Researcher: A methionine sits among charged neighbours on a helix of the RNA-binding protein KhpA, within the site this nanobody is designed to cover.

The target sequence is: MTDYVDLTHFIAERIVSNKEAIEVQSQPRGRSTIVRLHVADEDMGKIIGKNGRNVEAIRAVVRAAGLRHHERVQVELKDRA

The starting nanobody is: QWQLVESGGGLVQAGGSLRLSCTASGFTVSRHHTGWYRQTAGNEREWVAFISKRGSTSYADSVKGRFTISRDNAKNTVYLQMNSLKPEDTAVYYCAAFDFSGRGASNLRVYWGQGTPVTVSS

Backbone model:
Amino acid sequence: MTDYVDLTHFIAERIVSNKEAIEVQSQPRGRSTIVRLHVADEDMGKIIGKNGRNVEAIRAVVRAAGLRHHERVQVELKDRA
Amino acid sequence: QWQLVESGGGLVQAGGSLRLSCTASGFTVSRHHTGWYRQTAGNEREWVAFISKRGSTSYADSVKGRFTISRDNAKNTVYLQMNSLKPEDTAVYYCAAFDFSGRGASNLRVYWGQGTPVTVSS
Repeated sequence: MTDYVDLTHFIAERIVSNKEAIEVQSQPRGRSTIVRLHVADEDMGKIIGKNGRNVEAIRAVVRAAGLRHHERVQVELKDRA
Repeated sequence: QWQLVESGGGLVQAGGSLRLSCTASGFTVSRHHTGWYRQTAGNEREWVAFISKRGSTSYADSVKGRFTISRDNAKNTVYLQMNSLKPEDTAVYYCAAFDFSGRGASNLRVYWGQGTPVTVSS
């Protein structure tokens, strides 16, 4: 089930300009699921937002969704190599 | 420790230009995303411009075509060239750098400079 990936992608779509460059993947890390979010370089400023507020909002919503299903889910905004 | 020091602010007439500088220490600007923000009295800081570690740039709609962000990696410095200045550009301008080395709740940390005031008179 990819609910957390789809949820993260959906929220990011409403913030960024280049929706086609959004990439979201999940993987386990210990007892948690890590959702990795990548966006185009030109959208990094928007996705971070003022003092990190936009990325923190994404993390809060996805974490809350995880808790409803007794899962630990963390979103990380990833910098491309 | 990461430090950012802004300079170049001042008083300028509408239509004029200023170049702001942000010199970094404790890290290499070309390895990190950086940006410029501004704050007017009684308001929250607003994003102005962004330059990725790979050199990609982006701007707030209110400044597109007038402001240019750039960097000089040899001087470890990020610049904001501000042209065609308007009274509404009056603000304290802050440089920011973004540290993605953390994990979980601390995945992203933002470092700020002290700010440099810009006043644009009509």

Modeller: That is the target's Met44, numbering each chain sequentially rather than by an antibody scheme. All structures and binding outcomes here are computed predictions, not observations. Each trial alters the parent sequence, meaning the best design so far.

Researcher: Describe how the variant with S56V and A105E binds compared with the start.

Modeller: The binder's Ser56, in CDR2, rests against target Asp41, while Ala105, in CDR3, grazes target Arg59. The variant is predicted to bind more tightly, so both changes carry forward. Val56 reaches target Glu42 as well as Asp41, Glu105 still only grazes Arg59, and binder Glu44 gains a salt bridge to target Arg53. Broader packing may help, but neither change can be credited alone.

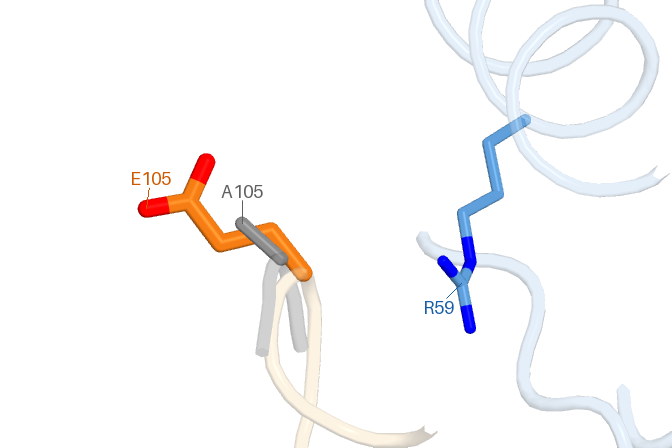
A105E beside target Arg59, with the old side chain gray, the new one orange and target residues blue. Throughout, dashed lines are the polar contacts of just the one model drawn; the description keeps to bonds found in a majority of the models.

Researcher: Is the variant with S52E and F98Y expected to keep, gain or lose binding?

Modeller: Ser52 in CDR2 hydrogen-bonds to target Asp41, and Phe98 in CDR3 lies against target Ile48. It is likely to lose a great deal of binding, and no reliable complex emerges. A carboxylate facing Asp41 or a hydroxyl near nonpolar Ile48 could be responsible.

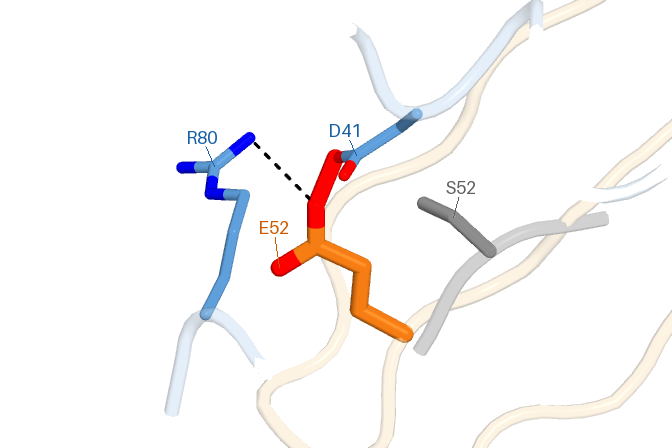
S52E with target Asp41 and Arg80.

Researcher: Do F100L and R103P, both in CDR3, leave binding intact?

Modeller: Phe100 touches target Met44, Leu77 and Asp79, and Arg103 sits against the target's similarly charged Arg29. Yes, predicted binding is essentially untouched, and the parent sequence stays. Leu100 keeps only Leu77, while Pro103 skims target Arg29 and Glu76. Relief of charge repulsion might offset the lost packing.

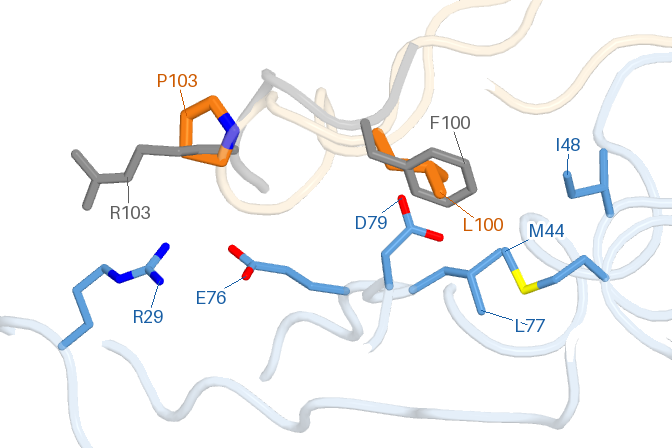
F100L and R103P with target Arg29, Met44, Glu76, Leu77 and Asp79.

Researcher: Tell me what S52N with R103Q does to affinity.

Modeller: These replace the serine bonded to target Asp41 and the arginine beside target Arg29. The pair lowers predicted affinity. Asn52 keeps the hydrogen bond and Gln103 meets Arg29 without repulsion, but binder Val56 loses target Asp41 and Glu42. The larger asparagine may displace CDR2, though its effect is not isolated.

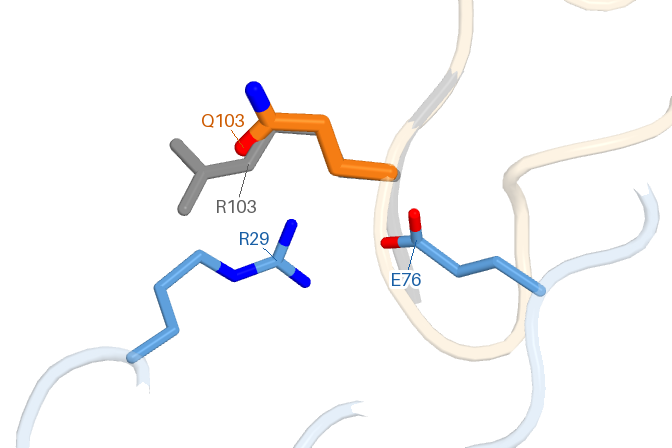
R103Q with target Arg29 and Glu76.

Researcher: How does the F98L variant compare with the parent sequence?

Modeller: Phe98 leans on Ile48, on a target helix. The variant binds more tightly in the model, and F98L is kept. Leu98 holds the same contact, while in the binder's framework Arg45 gains a backbone hydrogen bond to target Asn51 and Glu46 meets target Lys50. A few contacts go, including binder Trp112's packing against Asn51. A smaller nonpolar side chain may let the framework settle better.

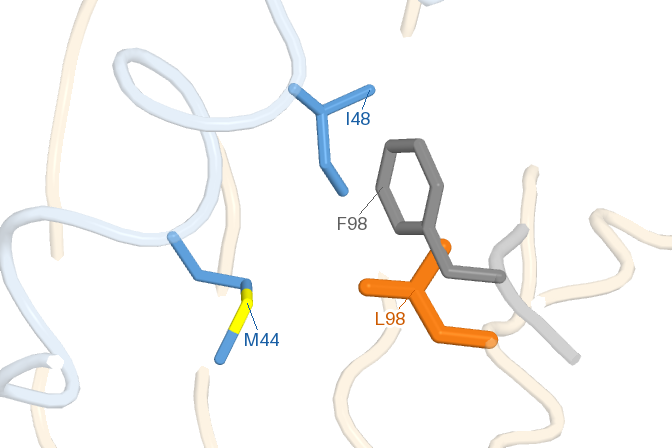
F98L with target Met44 and Ile48.

Researcher: Should G104R keep, gain or lose binding?

Modeller: Gly104 in CDR3 hydrogen-bonds through its backbone to Glu76, on a target strand. The variant is likely to lose binding. Arg104 finds no lasting partner, despite its charge complementing Glu76. The backbone bond probably depends on a loop shape that glycine adopts more easily.

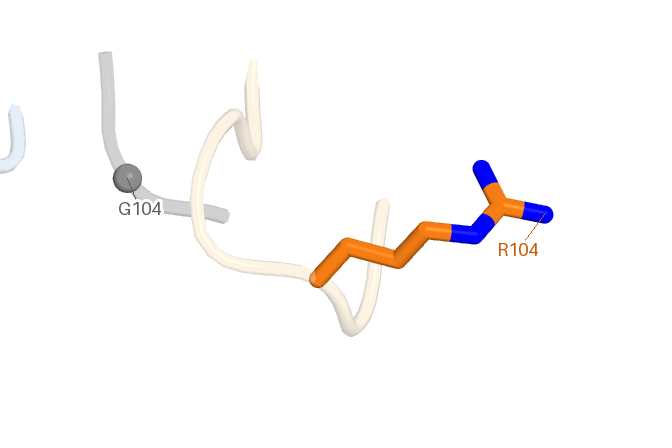
G104R, with the old binder laid onto the new pose and no target residue close enough to draw.

Researcher: Does N107R leave binding intact?

Modeller: Asn107 in CDR3 touches target Glu76 and hydrogen-bonds to target Arg59 and the backbone of Leu77. No, the change is predicted to impair binding. Arg107 forms a salt bridge with Glu76 but gives up both hydrogen bonds and approaches the target's positive Lys78. Binder Gly104 also loses its bond. A short, neutral amide seems to suit this strand better.

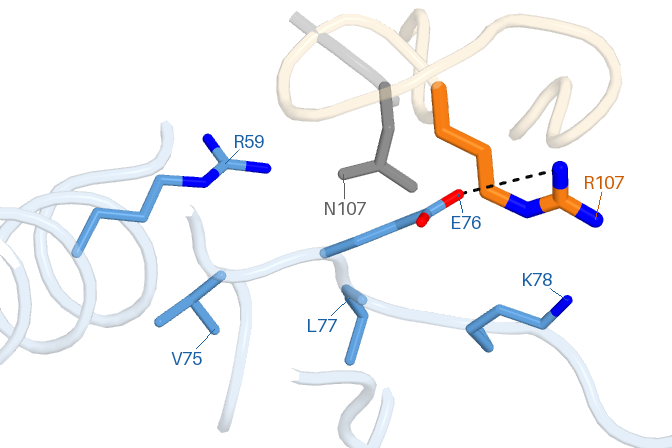
N107R with target Arg59, Glu76, Leu77 and Lys78.

Researcher: What does V56K do to affinity?

Modeller: Val56 lies across target Asp41 and Glu42. The change lowers computed affinity. Lys56 makes a salt bridge with Glu42 but leaves Asp41, and binder Arg45 loses its bond to target Asn51. A surface ion pair competes with water, so it may not repay those losses.

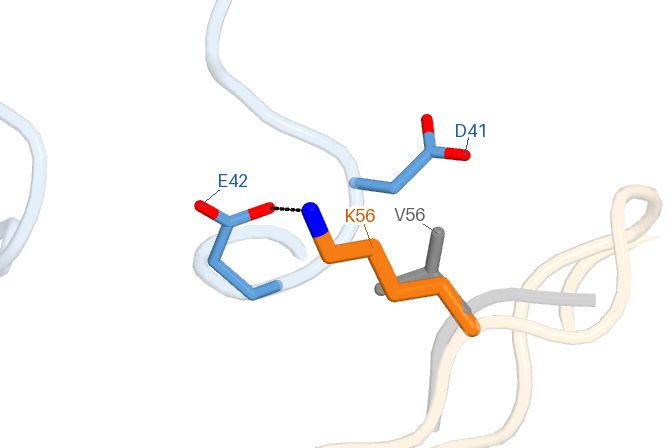
V56K with target Asp41 and Glu42.

Researcher: Describe how the S58G variant binds relative to the parent sequence.

Modeller: Ser58 in CDR2 rests on target Glu42. The variant is predicted to bind far more weakly. Gly58 hardly reaches Glu42, and more distant contacts disappear, including binder Phe100 against target Met44. Glycine may loosen this segment, since the small local contact alone does not explain so large a drop.

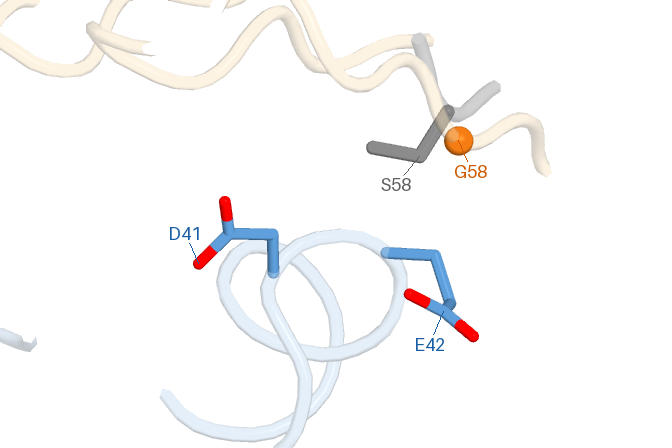
S58G with target Asp41 and Glu42.

Researcher: With R103Q and E105Y together, is binding likely to be kept, gained or lost?

Modeller: Arg103 adjoins target Arg29. Glu105, as modelled in the current parent sequence, touches target Arg59, Arg63 and Gln74, with a salt bridge to Arg63. Binding is expected to weaken. Gln103 still meets Arg29, while Tyr105 trades the salt bridge for a hydrogen bond and loses Gln74. Removing a negative charge beside these arginines is a plausible cause, but R103Q may contribute.

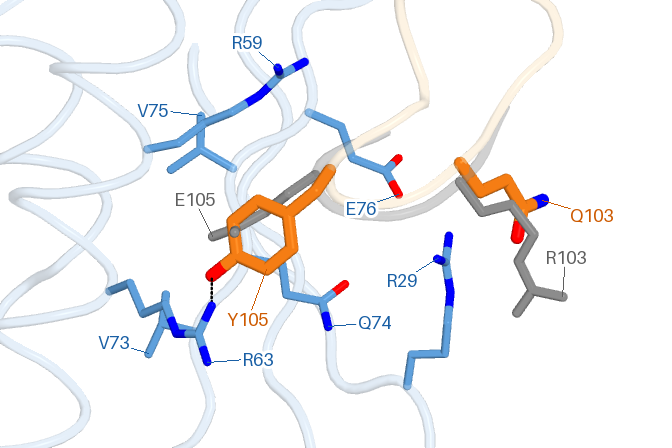
E105Y and R103Q with target Arg29, Arg59, Arg63 and Gln74.

Researcher: Does binding stay intact with L98D?

Modeller: Leu98 covers target Ile48. No, predicted binding is severely impaired, and the nanobody has no trustworthy placement on the target. Burying a carboxylate against a hydrocarbon side chain would strip away its water without supplying a partner, which probably explains the loss.

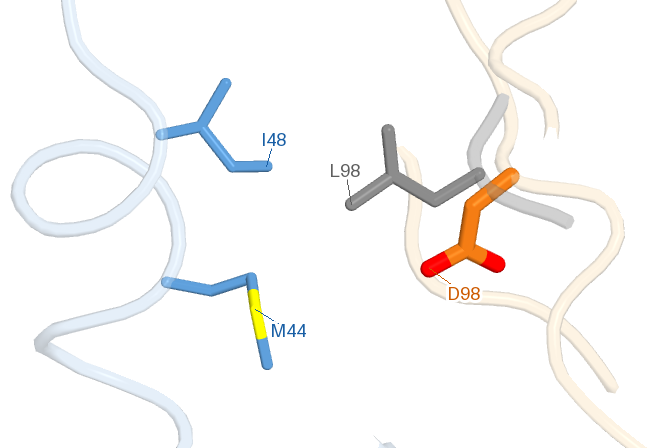
L98D with target Met44 and Ile48, the variant laid onto the earlier design's pose.

Researcher: Tell me what R54Y does to affinity.

Modeller: Arg54 in CDR2 forms salt bridges with target Asp41 and Asp79, and hydrogen-bonds to the target backbone at Arg80 and Ala81. The change lowers modelled affinity. Tyr54 only brushes Asp41 and Arg80. A neutral ring apparently cannot replace a long, positive side chain in this acidic patch.

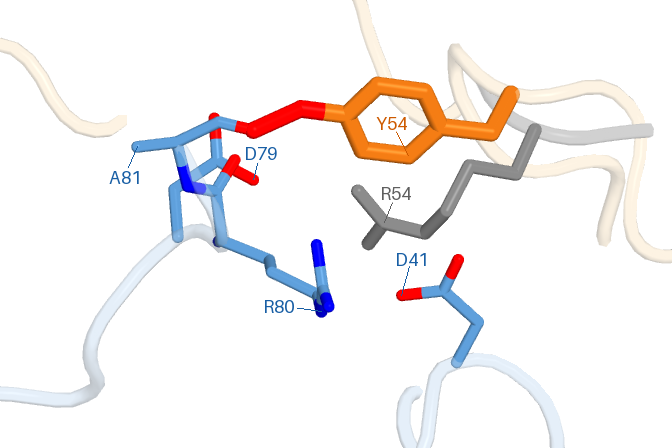
R54Y with target Asp41, Asp79, Arg80 and Ala81.

Researcher: How does the variant with S58A and G104A bind by comparison?

Modeller: Ser58 contacts target Glu42, and the Gly104 backbone bonds to target Glu76. It is predicted to bind much more weakly than the parent sequence. Ala58 retains Glu42, but Ala104 loses the hydrogen bond and scarcely meets Glu76. That fits a need for glycine at 104, although losing the serine hydroxyl could matter too.

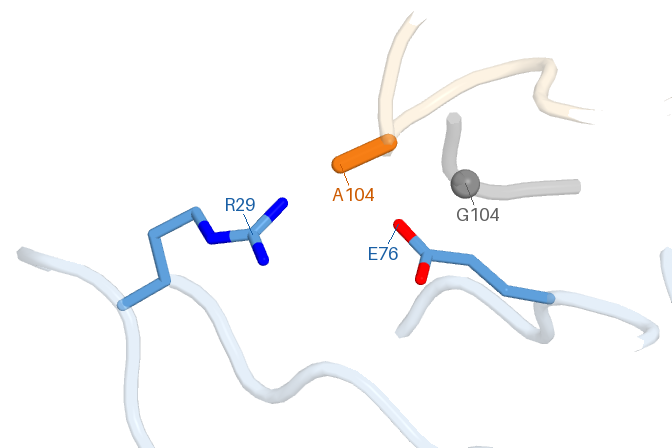
G104A with target Arg29 and Glu76, the old binder laid onto the new pose.

Researcher: Is K53Y expected to keep, gain or lose binding?

Modeller: The binder's Lys53, in CDR2, makes a salt bridge with target Asp79 and a hydrogen bond to the backbone of target Arg80. The variant is likely to gain binding, and it becomes the parent sequence. Tyr53 lies against Arg80 and binder His33 reaches target Asp41, although binder Arg54 keeps only its Asp41 salt bridge. Aromatic rings pair well with arginine, which may outweigh the lost polar contacts.

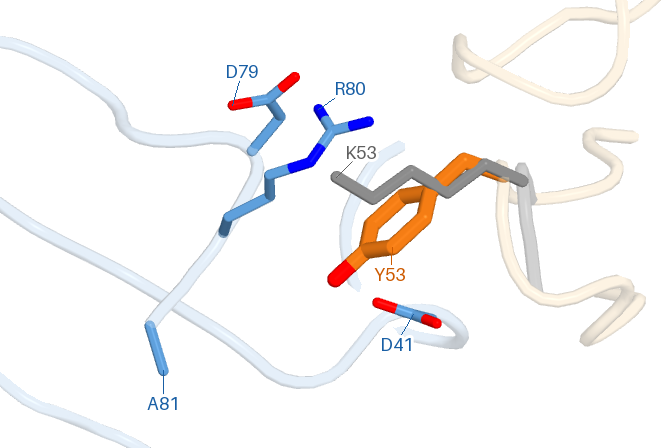
K53Y with target Asp41, Asp79, Arg80 and Ala81.

Researcher: Do F100Y and E105D leave binding intact?

Modeller: Phe100 now spans target Met44, Leu77, Lys78 and Asp79, while Glu105 engages target Arg59, Arg63 and Gln74. No, they greatly impair predicted binding. Asp105 forms salt bridges with both arginines, but Tyr100 loses Met44. The added hydroxyl may fit poorly there, though the contacts do not settle which change is responsible.

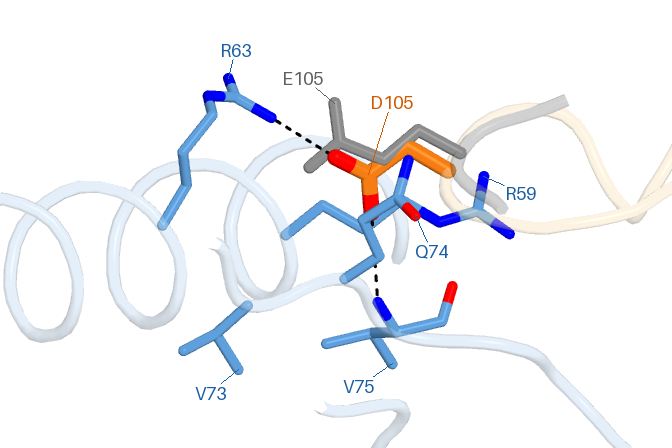
E105D with target Arg59, Arg63, Gln74 and Val75.

Researcher: What does S52P do to affinity?

Modeller: Ser52 sits against target Asp41 and hydrogen-bonds to it. The change sharply lowers predicted affinity. Pro52 still touches Asp41 but cannot donate a hydrogen bond, and framework contacts rearrange. Together with the glutamate and asparagine variants, this suggests that both small size and a hydrogen-bond donor matter here.

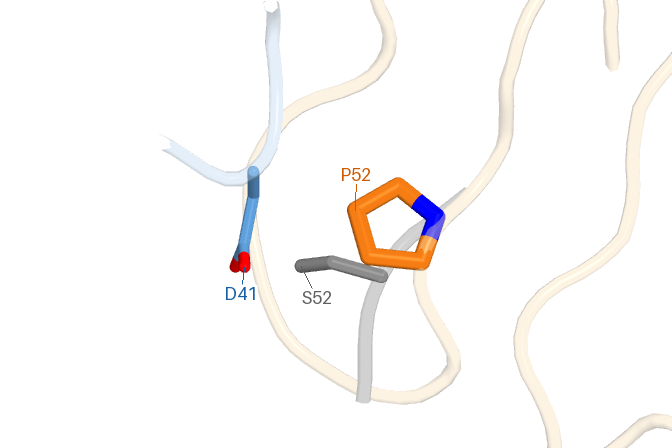
S52P with target Asp41.

Researcher: Describe how the F100H variant binds compared with the parent sequence.

Modeller: Phe100 links target Met44 with the stretch from Leu77 to Asp79. The variant is predicted to bind far more weakly, with no dependable structure from which to read contacts. Histidine is probably too polar for the surface formed by Met44 and Leu77.

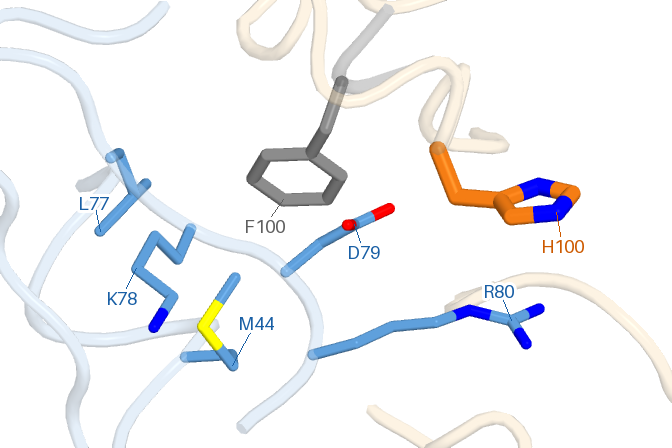
F100H with target Met44, Leu77, Lys78 and Asp79.

Researcher: Which design is best overall?

Modeller: The one carrying K53Y, S56V, F98L and A105E. It is predicted to bind far better than the start, and its interface is modelled with confidence.

Its sequence is: QWQLVESGGGLVQAGGSLRLSCTASGFTVSRHHTGWYRQTAGNEREWVAFISYRGVTSYADSVKGRFTISRDNAKNTVYLQMNSLKPEDTAVYYCAALDFSGRGESNLRVYWGQGTPVTVSS

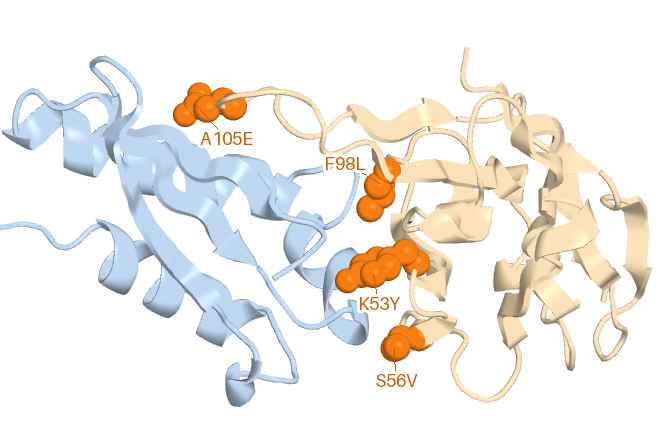
The whole final complex, with the target pale blue, the binder pale orange and side chains that differ from the start as orange spheres.

Researcher: What does this target want from a binder?

Modeller: The predictions favor a nonpolar centre, with binder Leu98 on target Ile48 and binder Phe100 across target Met44 and Leu77. Leucine at 100 is tolerated, at least alongside R103P, but every variant adding polarity at 98 or 100 fares much worse.

In CDR2, they favor Ser52 as a small hydrogen-bond donor and Arg54 as a positive partner for target Asp41, an aromatic Tyr53 against target Arg80, and Ser58 beside target Glu42. In CDR3, they favor Gly104 and the short amide of Asn107 for hydrogen bonds to the target strand at Glu76 and Leu77. The binder's compact Val56 by target Asp41 and acidic Glu105 by target Arg63 are favored as a pair.

The predictions argue against proline at 52, glycine at 58 and side chains at 104. They also discourage adding positive charge merely because a target acid is near, since lysine at 56 and arginine at 107 each form a salt bridge yet weaken predicted binding.